# A nanobody against a DUF6984 domain-containing protein

Target, a DUF6984 domain-containing protein from Gammaproteobacteria: MHLLFILEFKHMKDLRSPSQTENAILNILASHEFPGNIEIKNQLNNCKVRTIDKDGSIEIKINADKKRANVKERIPVEAKLETDTYPIYFLLHVIDGYAVELEVYKADSSGYDHINKIENLSKLHVFA

Starting nanobody binder, numbered sequentially along the chain: QVQLQESGGGLVQAGGSLRLSCTYSGQTLNIRAMGWFRQAPGKERETVATIFMLSGDTQYADAVKGRFTISRDNAKDTVYLEMNSLKPEDTAVYYCASSSRGPRPSSFTNWGQGTQVTVSS

Folding the sequences together gives this model.
């Protein structure tokens, strides 16, 4: 068994389609009005993702045929979800006009709630 | 690059107040969080207060809650730290810092030079 083959296999296995919850959060963010949001929303359609930390942040891989968005700010949109304890924040990173990451931030540093456990997104408050 | 310039430090008697200012410039579209940190002699640098630049939401260290207020003025490209009811243990060098990410302490990669705050008893 080749070590290089094992490492390459693990890398390919990490890429996946977004979960239903991840897609819902991304769509809510990209549907909010900000310069370039229409192109960002189109980019996020059928994108691939990879979980990159314990809080549930995801790296985003955009299909090569998607149009660059005219987005100047690195985080053009963010959202806050109130919880029973501390809020959860979602920050959409855009670099060179492409969505590259959904950062998930919890202020309290306690416990790791997977974003897939979020059952009610109606309390998501979006800022642009 | 992002450049940060602090001002407003000084000597104040216990119970007094100070306002620190931090003017930011350069690649400011990359700034997503700002923070105030402090370091007393012989101690590790610690978070004092942070602010999300888009939502305006703030977080505070327990030791300063109710006494300190972080705020922003986007028209002046400035973040403030209002410090009230100052105590001798607030004596430290205060640093402004910026982050291109959420306000985890490890995410702050751009730092000002620091301004001394000294609280006399």
């Amino acid at each position: 068994m080749h070590l290089l083959f094992i490492l390459e296999f693990k890398h390919m296995k990490d890429l996946r389609s977004p979960s239903q919850t991840e897609n819902a959060i991304l769509n809510i963010l990209a549907s909010h009005e900000f310069p370039g949001n229409i192109e960002i929303k189109n980019q996020l359609n059928n994108c691939k993702v990879r979980t990159i930390d314990k809080d549930g942040s995801i790296e985003i891989k955009i299909n090569a045929d998607k149009k660059r968005a005219n987005v100047k700010e690195r985080i053009p949109v963010e959202a806050k979800l109130e919880t029973d304890t501390y809020p959860i924040y979602f920050l959409l990173h855009v670099i060179d006009g492409y969505a590259v990451e959904l950062e998930v931030y919890k202020a309290d540093s306690s416990g790791y709630d997977h974003i897939n456990k979020i059952e009610n997104l109606s309390k998501l408050h979006v800022f642009a | 690059q992002v450049q940060l310039q602090e001002s407003g430090g000084g000597l104040v008697q216990a119970g007094g107040s100070l306002r620190l200012s931090c003017t930011y410039s350069g690649q400011t579209l990359n700034i997503r969080a700002m923070g105030w940190f402090r370091q007393a002699p012989g101690k590790e640098r610690e978070t004092v207060a942070t602010i999300f630049m888009l939502s305006g939401d703030t977080q505070y260290a327990d030791a300063v809650k109710g006494r300190f207020t972080i705020s922003r003025d986007n028209a002046k490209d400035t973040v403030y730290l209002e410090m009230n009811s100052l105590k001798p243990e607030d004596t430290a060098v205060y640093y402004c810092a910026s982050s291109s990410r959420g306000p985890r302490p490890s995410s702050f990669t751009n730092w000002g030079q620091g301004t001394q705050v000294t609280v006399s008893s």

All structures and binding effects here are computed, not measured.

## CDR3 and its neighboring loops

Problem: Where does a variant with binder edits Phe52 to Leu and Arg101 to Gly stand relative to the template, the best design so far?

Solution: Far behind in predicted binding, so the starting sequence remains the template. Its Phe52, in CDR2, rests against target Tyr89, Leu91 and Tyr105. Its Arg101, in CDR3, forms a salt bridge with target Glu101 and lies against His93 and Glu103. The variant cannot be placed reliably on the target, and either lost side chain could be responsible.

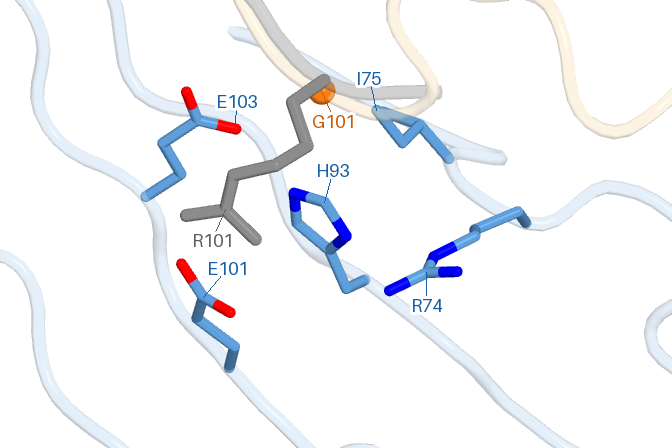
Binder Arg101 to Gly, with the old side chain gray, the new one orange, and target residues including His93, Glu101 and Glu103 blue. In every panel, a dashed line is a polar contact in that particular model; a bond that most other predictions lack is treated as absent in the text.

Problem: Determine whether binding rises after binder edits Leu29 to Phe and Gly102 to Gln.

Solution: No, predicted binding falls sharply. In the template, CDR1's Leu29 touches target Lys72, and the backbone of CDR3's Gly102 hydrogen-bonds to target Glu103. So close a backbone approach may leave little room for glutamine, but the variant yields no dependable structure to check.

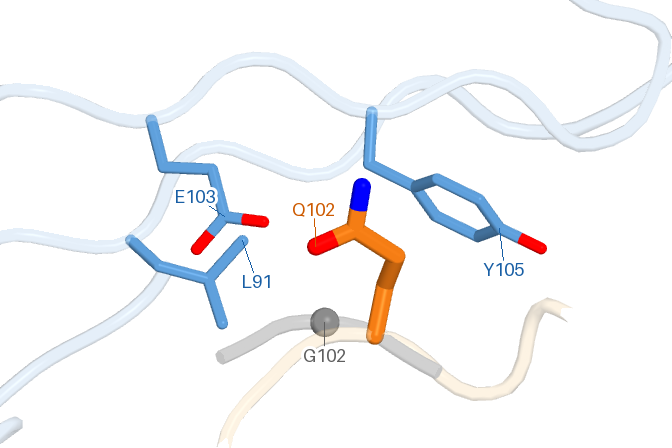
Binder Gly102 to Gln beside target Leu91, Glu103 and Tyr105.

Problem: What is the effect of binder edits Gly102 to Arg and Arg104 to Lys?

Solution: Negative, and strongly so in the prediction. The template's Arg104 pairs with target Asp55 and leans on Tyr105. Lysine keeps the charge but lacks arginine's flat, hydrogen-bonding tip, while position 102 again gains bulk. With the variant's placement uncertain, either could matter.

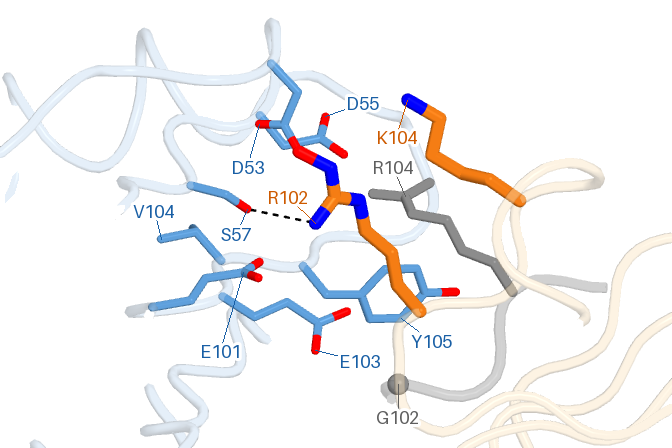
Binder Gly102 to Arg and Arg104 to Lys near target Asp53, Asp55, Glu103 and Tyr105.

## CDR2 and the interface margins

Problem: Classify binding after binder edits Leu54 to Gln and Ser55 to Gly as increased, decreased or unchanged.

Solution: Greatly decreased, as modelled. The template's Leu54 nestles among target Val77, Glu78, Phe127 and Ala128, and its Ser55 hydrogen-bonds to that glutamate through both backbone and side chain. No convincing complex emerges, plausibly because a polar amide suits this largely hydrophobic patch poorly, the serine hydroxyl is gone, or both.

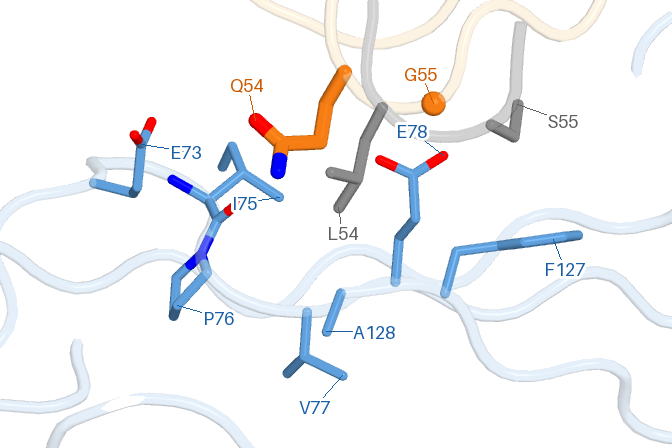
Binder Leu54 to Gln and Ser55 to Gly near target Val77, Glu78, Phe127 and Ala128.

Problem: Is binder Leu29 to Phe, on its own, an edit I would regret ordering?

Solution: Not really; predicted binding is about the same, and the template stays. Leucine's contact with target Lys72 gives way to a glancing one with Glu73. This tolerance points to binder Gln102 as the likelier problem in the earlier pair.

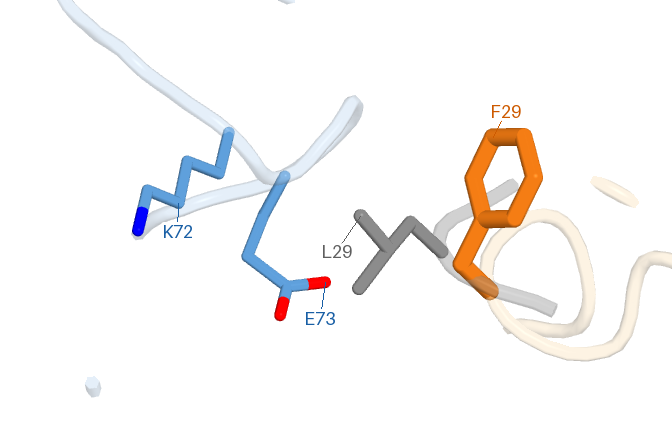
Binder Leu29 to Phe beside target Lys72 and Glu73.

Problem: Where do binder edits Leu54 to Trp and Pro103 to Lys leave a variant relative to the template?

Solution: Far behind in the prediction, with no trustworthy bound arrangement. Tryptophan may be too large for leucine's place by target Val77 and Phe127. Lysine, meanwhile, replaces a rigid CDR3 proline that sits against target Tyr105. This variant cannot separate the two effects.

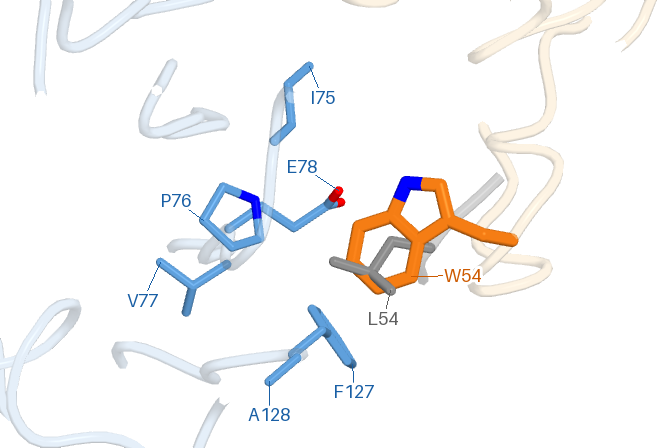
Binder Leu54 to Trp near target Val77, Glu78, Phe127 and Ala128.

Problem: Determine whether binding rises after binder Ser100 to Arg.

Solution: No, computed binding stays roughly flat, and the edit is dropped. This CDR3 serine only grazes target Arg74, Ile75 and His93, and arginine merely brushes the last two. Elsewhere, binder Leu54 loses touch with target Val77 and binder Ser55 loses a hydrogen bond to target Glu78, at no evident net cost.

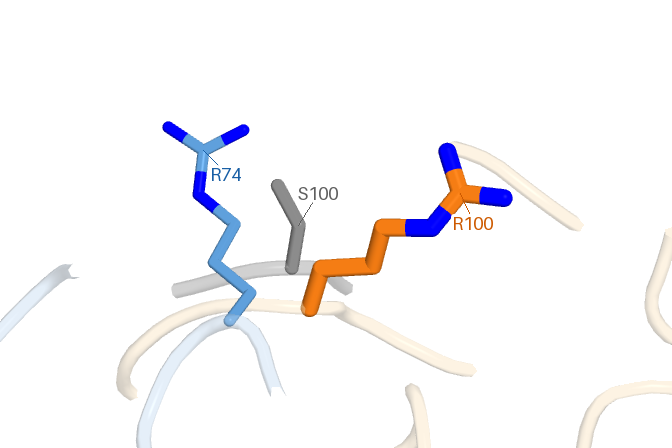
Binder Ser100 to Arg beside target Arg74.

Problem: What is the effect of binder Phe52 to Gly?

Solution: Negative. Predicted binding weakens, and the binder's placement becomes uncertain. Glycine offers nothing in place of the ring that covers target Tyr89, Leu91 and Tyr105, suggesting that this strand surface needs a side chain against it.

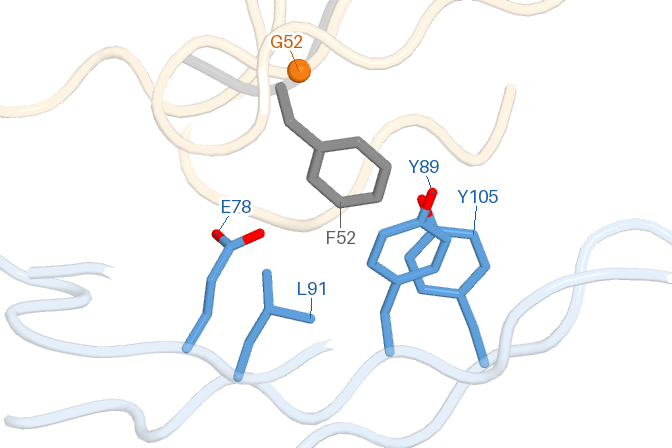
Binder Phe52 to Gly facing target Glu78, Tyr89, Leu91 and Tyr105.

Problem: Classify binding after binder edits Leu29 to Ile and Asp57 to Ser as increased, decreased or unchanged.

Solution: Increased, by prediction, and both edits enter the template. Binder Ile29 contacts target Glu73 instead of Lys72. Binder Ser57 still touches target Tyr89 but gives up aspartate's hydrogen bond to it and salt bridge to Lys80. Binder Arg101 gains a salt bridge with target Glu103, while binder Leu54 slips off target Val77. Shedding a negative charge may help against this acid-rich site, but neither edit can be credited alone.

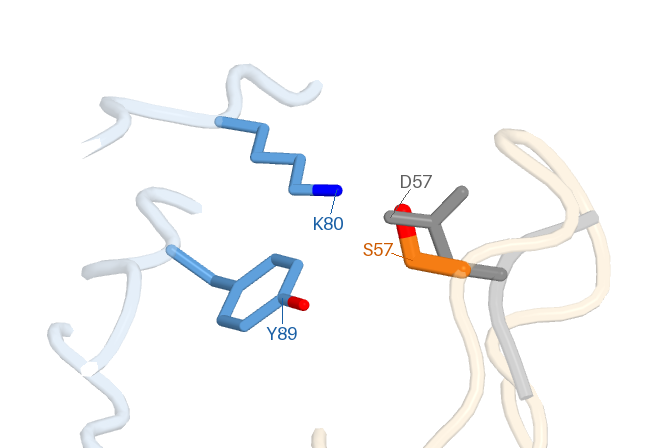
Binder Asp57 to Ser beside target Lys80 and Tyr89.

## Around target Glu103 and Tyr105

Problem: Is binder Gly102 to Ala an edit I would regret ordering?

Solution: No, it improves predicted binding and joins the template. Alanine keeps the backbone hydrogen bond to target Glu103 and adds contact with Leu91 and Tyr105, so its methyl group probably fills a small hydrophobic gap. Binder Ser57 also picks up hydrogen bonds to target Lys80 and Tyr89.

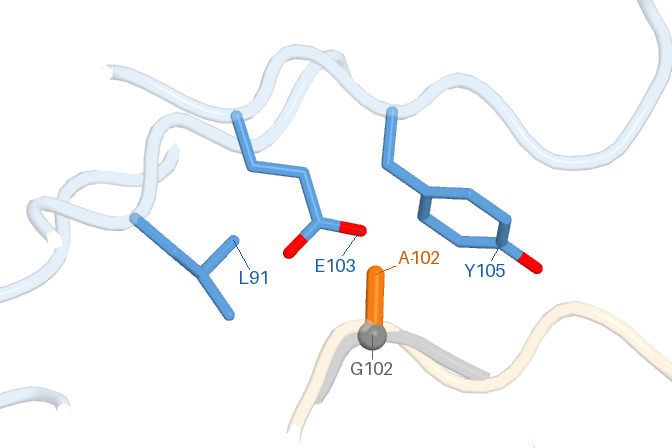
Binder Gly102 to Ala beside target Leu91, Glu103 and Tyr105.

Problem: Where does the variant with binder edits Arg101 to Pro and Ala102 to Arg stand against the updated template?

Solution: Far behind in computed binding, with no reliable complex. Proline cannot reproduce arginine's salt bridges to target Glu101 and Glu103, and it constrains the backbone. The arginine added one position along probably cannot substitute, and may overfill alanine's niche.

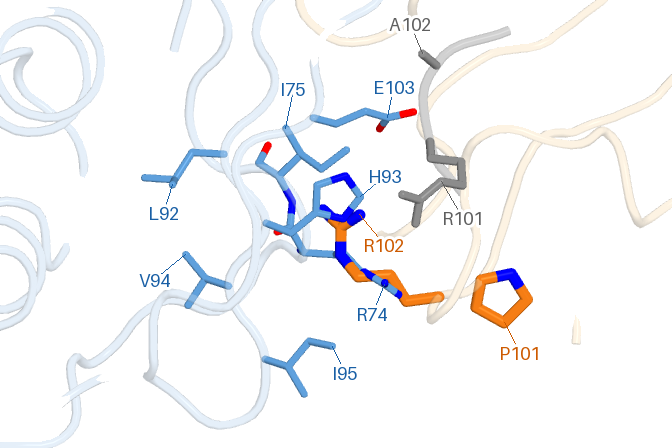
Binder Arg101 to Pro and Ala102 to Arg, overlaid on the template's pose, near target Arg74, His93 and Glu103.

Problem: Determine whether binding rises after binder edits Phe52 to Leu and Thr109 to Asp.

Solution: No, it is predicted to fall. Leucine keeps target Tyr89 but no longer reaches Leu91 or Tyr105. Binder Ala102 also loses target Leu91, and binder Ser57 its hydrogen bond to target Lys80. CDR3 position 109 makes no lasting contact in either form, so the missing ring is the likelier, though unproven, cause.

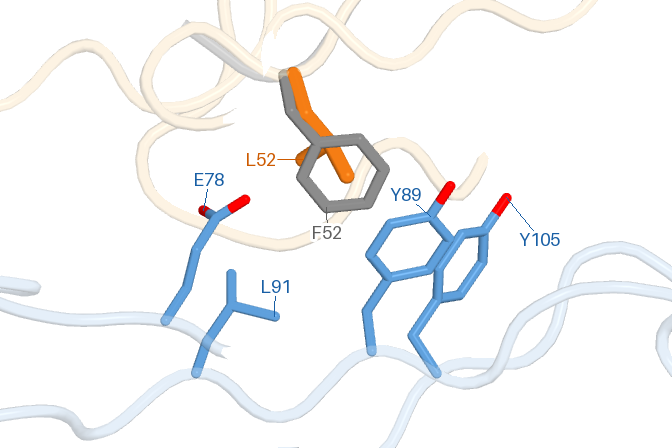
Binder Phe52 to Leu facing target Glu78, Tyr89, Leu91 and Tyr105.

Problem: How do binder edits Phe52 to Trp and Ala102 to Lys affect binding?

Solution: Negatively, by a wide predicted margin. Both original residues touch target Leu91 and Tyr105, so enlarging them together may crowd one shared surface. The variant's structure is too uncertain to confirm this.

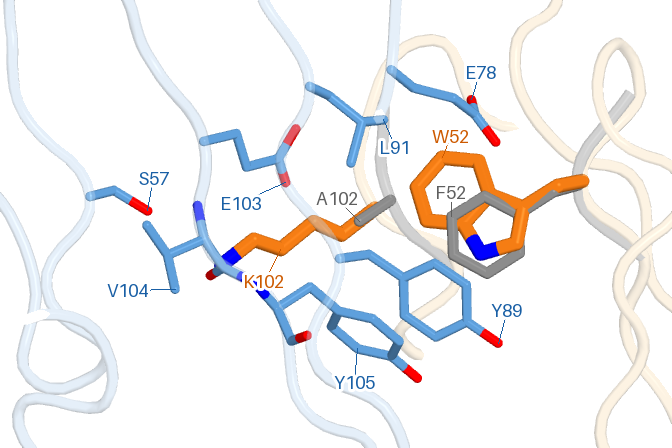
Binder Phe52 to Trp and Ala102 to Lys, overlaid on the template's pose, near target Tyr89, Leu91, Glu103 and Tyr105.

Problem: Classify binding after binder Pro103 to Lys alone as increased, decreased or unchanged.

Solution: Greatly decreased, as computed. Lysine keeps proline's contact with target Tyr105, forms salt bridges to target Asp53 and Asp55, and hydrogen-bonds to target Ser57, Glu103 and Val104. However, binder Arg32 switches from target Glu73 to Glu78, binder Ser55 loses its hydrogen bond to target Glu78, and binder Ala102 leaves target Leu91. The contacts alone do not explain so large a drop; proline may hold the loop in shape.

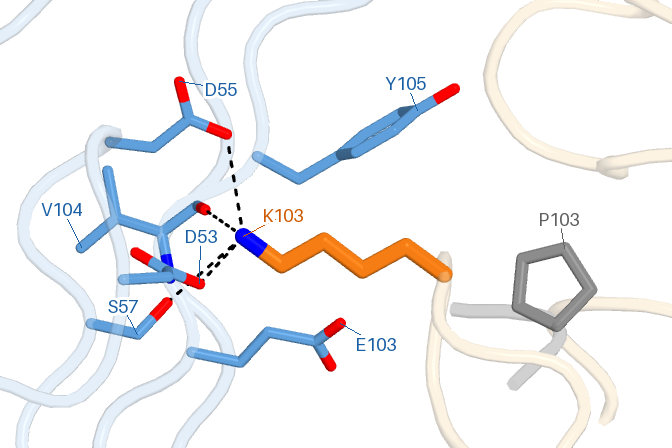
Binder Pro103 to Lys, with the template overlaid on the new pose, near target Asp53, Asp55, Glu103 and Tyr105.

Problem: Are binder Ser55 to Tyr and Arg104 to Gly a pair I would regret ordering?

Solution: Probably; expected binding gets much worse, and no credible complex results. The template's Arg104 now forms salt bridges with target Asp53, Asp55 and Glu103, hydrogen-bonds to the Val104 backbone and lies on Tyr105. Glycine removes that whole side chain, while tyrosine may not fit serine's spot by target Glu78 and Phe127. Either could contribute.

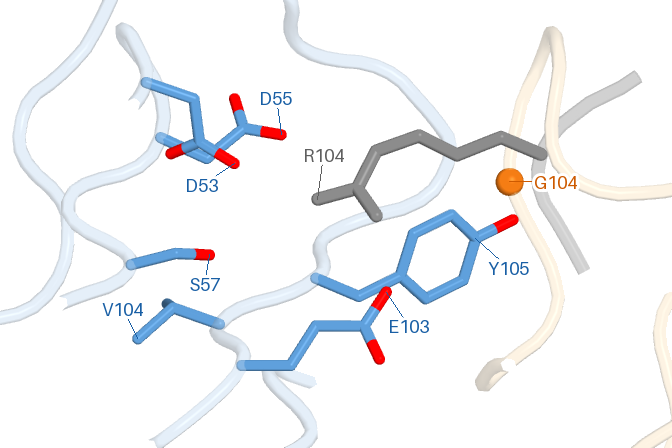
Binder Arg104 to Gly, overlaid on the template's pose, near target Asp53, Asp55, Glu103 and Tyr105.

## Across the three CDRs

Problem: Where does the binder variant Thr109 to Ile stand relative to the template?

Solution: About level in predicted binding, so threonine stays. Neither side chain holds a steady contact with the target, which presumably explains why swapping a polar group for a hydrophobic one matters little.

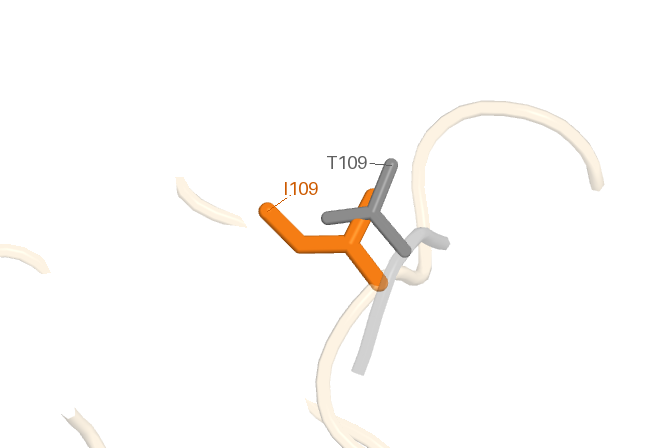
Binder Thr109 to Ile, with no target residue close enough to draw.

Problem: Determine whether binding rises after binder Ala102 to Ile.

Solution: No, predicted binding falls steeply, and alanine stays. The template's Ala102 fits against target Leu91 and Tyr105 while its backbone hydrogen-bonds to target Glu103. Isoleucine is also hydrophobic, but its branched side chain is probably too large for that gap. The variant has no dependable placement, so the crowding remains an inference.

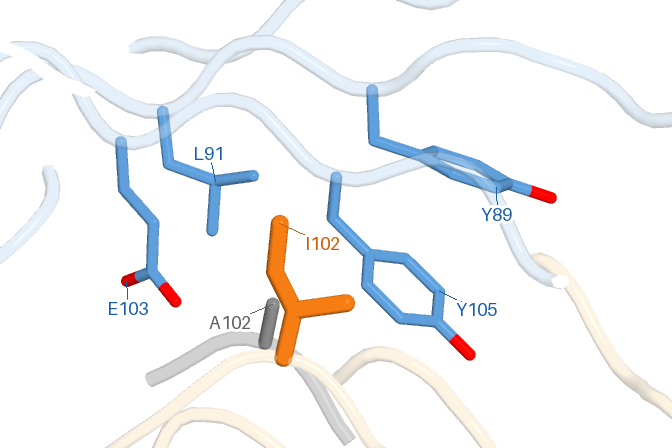
Binder Ala102 to Ile near target Tyr89, Leu91, Glu103 and Tyr105.

Problem: What is the effect of binder edits Arg32 to Phe and Phe52 to His?

Solution: Positive in the prediction, and both are kept. CDR1's Phe32 gives up arginine's salt bridge to target Glu73 and hydrogen bond to the Ile75 backbone, and lies against target Ile75, Glu78 and Leu91. Binder His52 leaves target Leu91 and Tyr105, retains Tyr89 and hydrogen-bonds to Glu78. Binder Ile29 gains a backbone hydrogen bond with target Arg74, though some contacts lapse, including binder Ala102's with target Leu91. The rings may be complementary, one covering hydrophobic surface while the other supplies a polar partner, but neither edit is tested alone.

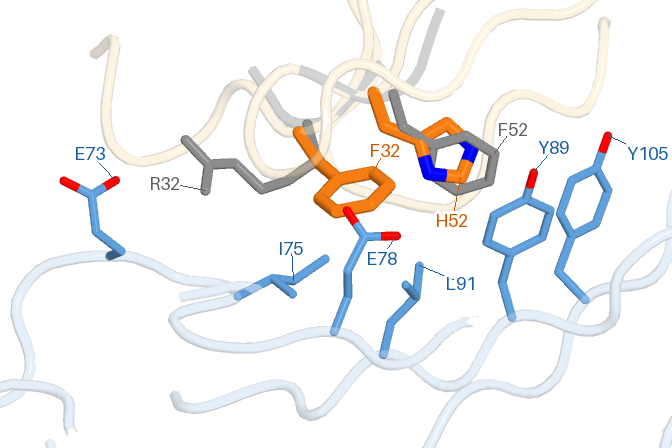
Binder Arg32 to Phe and Phe52 to His near target Ile75, Glu78, Tyr89 and Leu91.

## The whole interface

The best design, predicted to bind far better than the start, carries Leu29 to Ile, Arg32 to Phe, Phe52 to His, Asp57 to Ser and Gly102 to Ala.

Its sequence: QVQLQESGGGLVQAGGSLRLSCTYSGQTINIFAMGWFRQAPGKERETVATIHMLSGSTQYADAVKGRFTISRDNAKDTVYLEMNSLKPEDTAVYYCASSSRAPRPSSFTNWGQGTQVTVSS

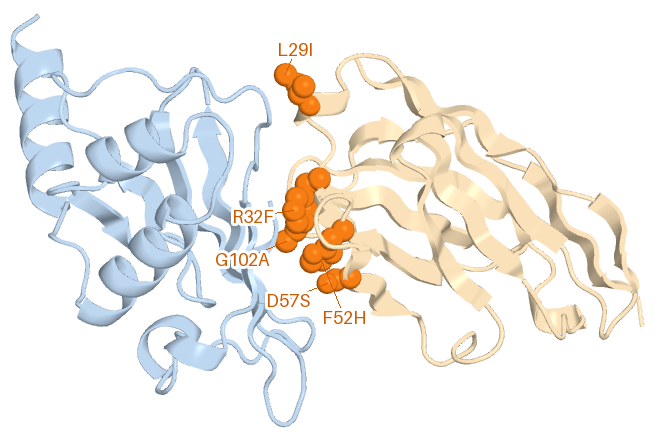
The final complex, with the target pale blue, the binder pale orange and side chains that differ from the start as orange spheres.

In CDR3, the predictions favor arginines at binder positions 101 and 104, facing target Glu101, Glu103 and Asp55, although both are replaced only in paired edits. Between them they favor Ala102 and Pro103 against target Tyr105.

In CDR1 and CDR2, they favor Phe32 together with His52 over target Ile75, Glu78, Tyr89 and Leu91, and Ile29 together with Ser57 on the binder. Hydrophobic Leu54 and small, hydrogen-bonding Ser55 on the binder cover the area around target Glu78 and Phe127. Binder positions 29, 100 and 109 each tolerate the single edit tried.

The predictions argue against side chains bulkier than alanine at binder position 102, losing the aromatic ring at 52, and trading Pro103 for lysine, even when that brings new salt bridges.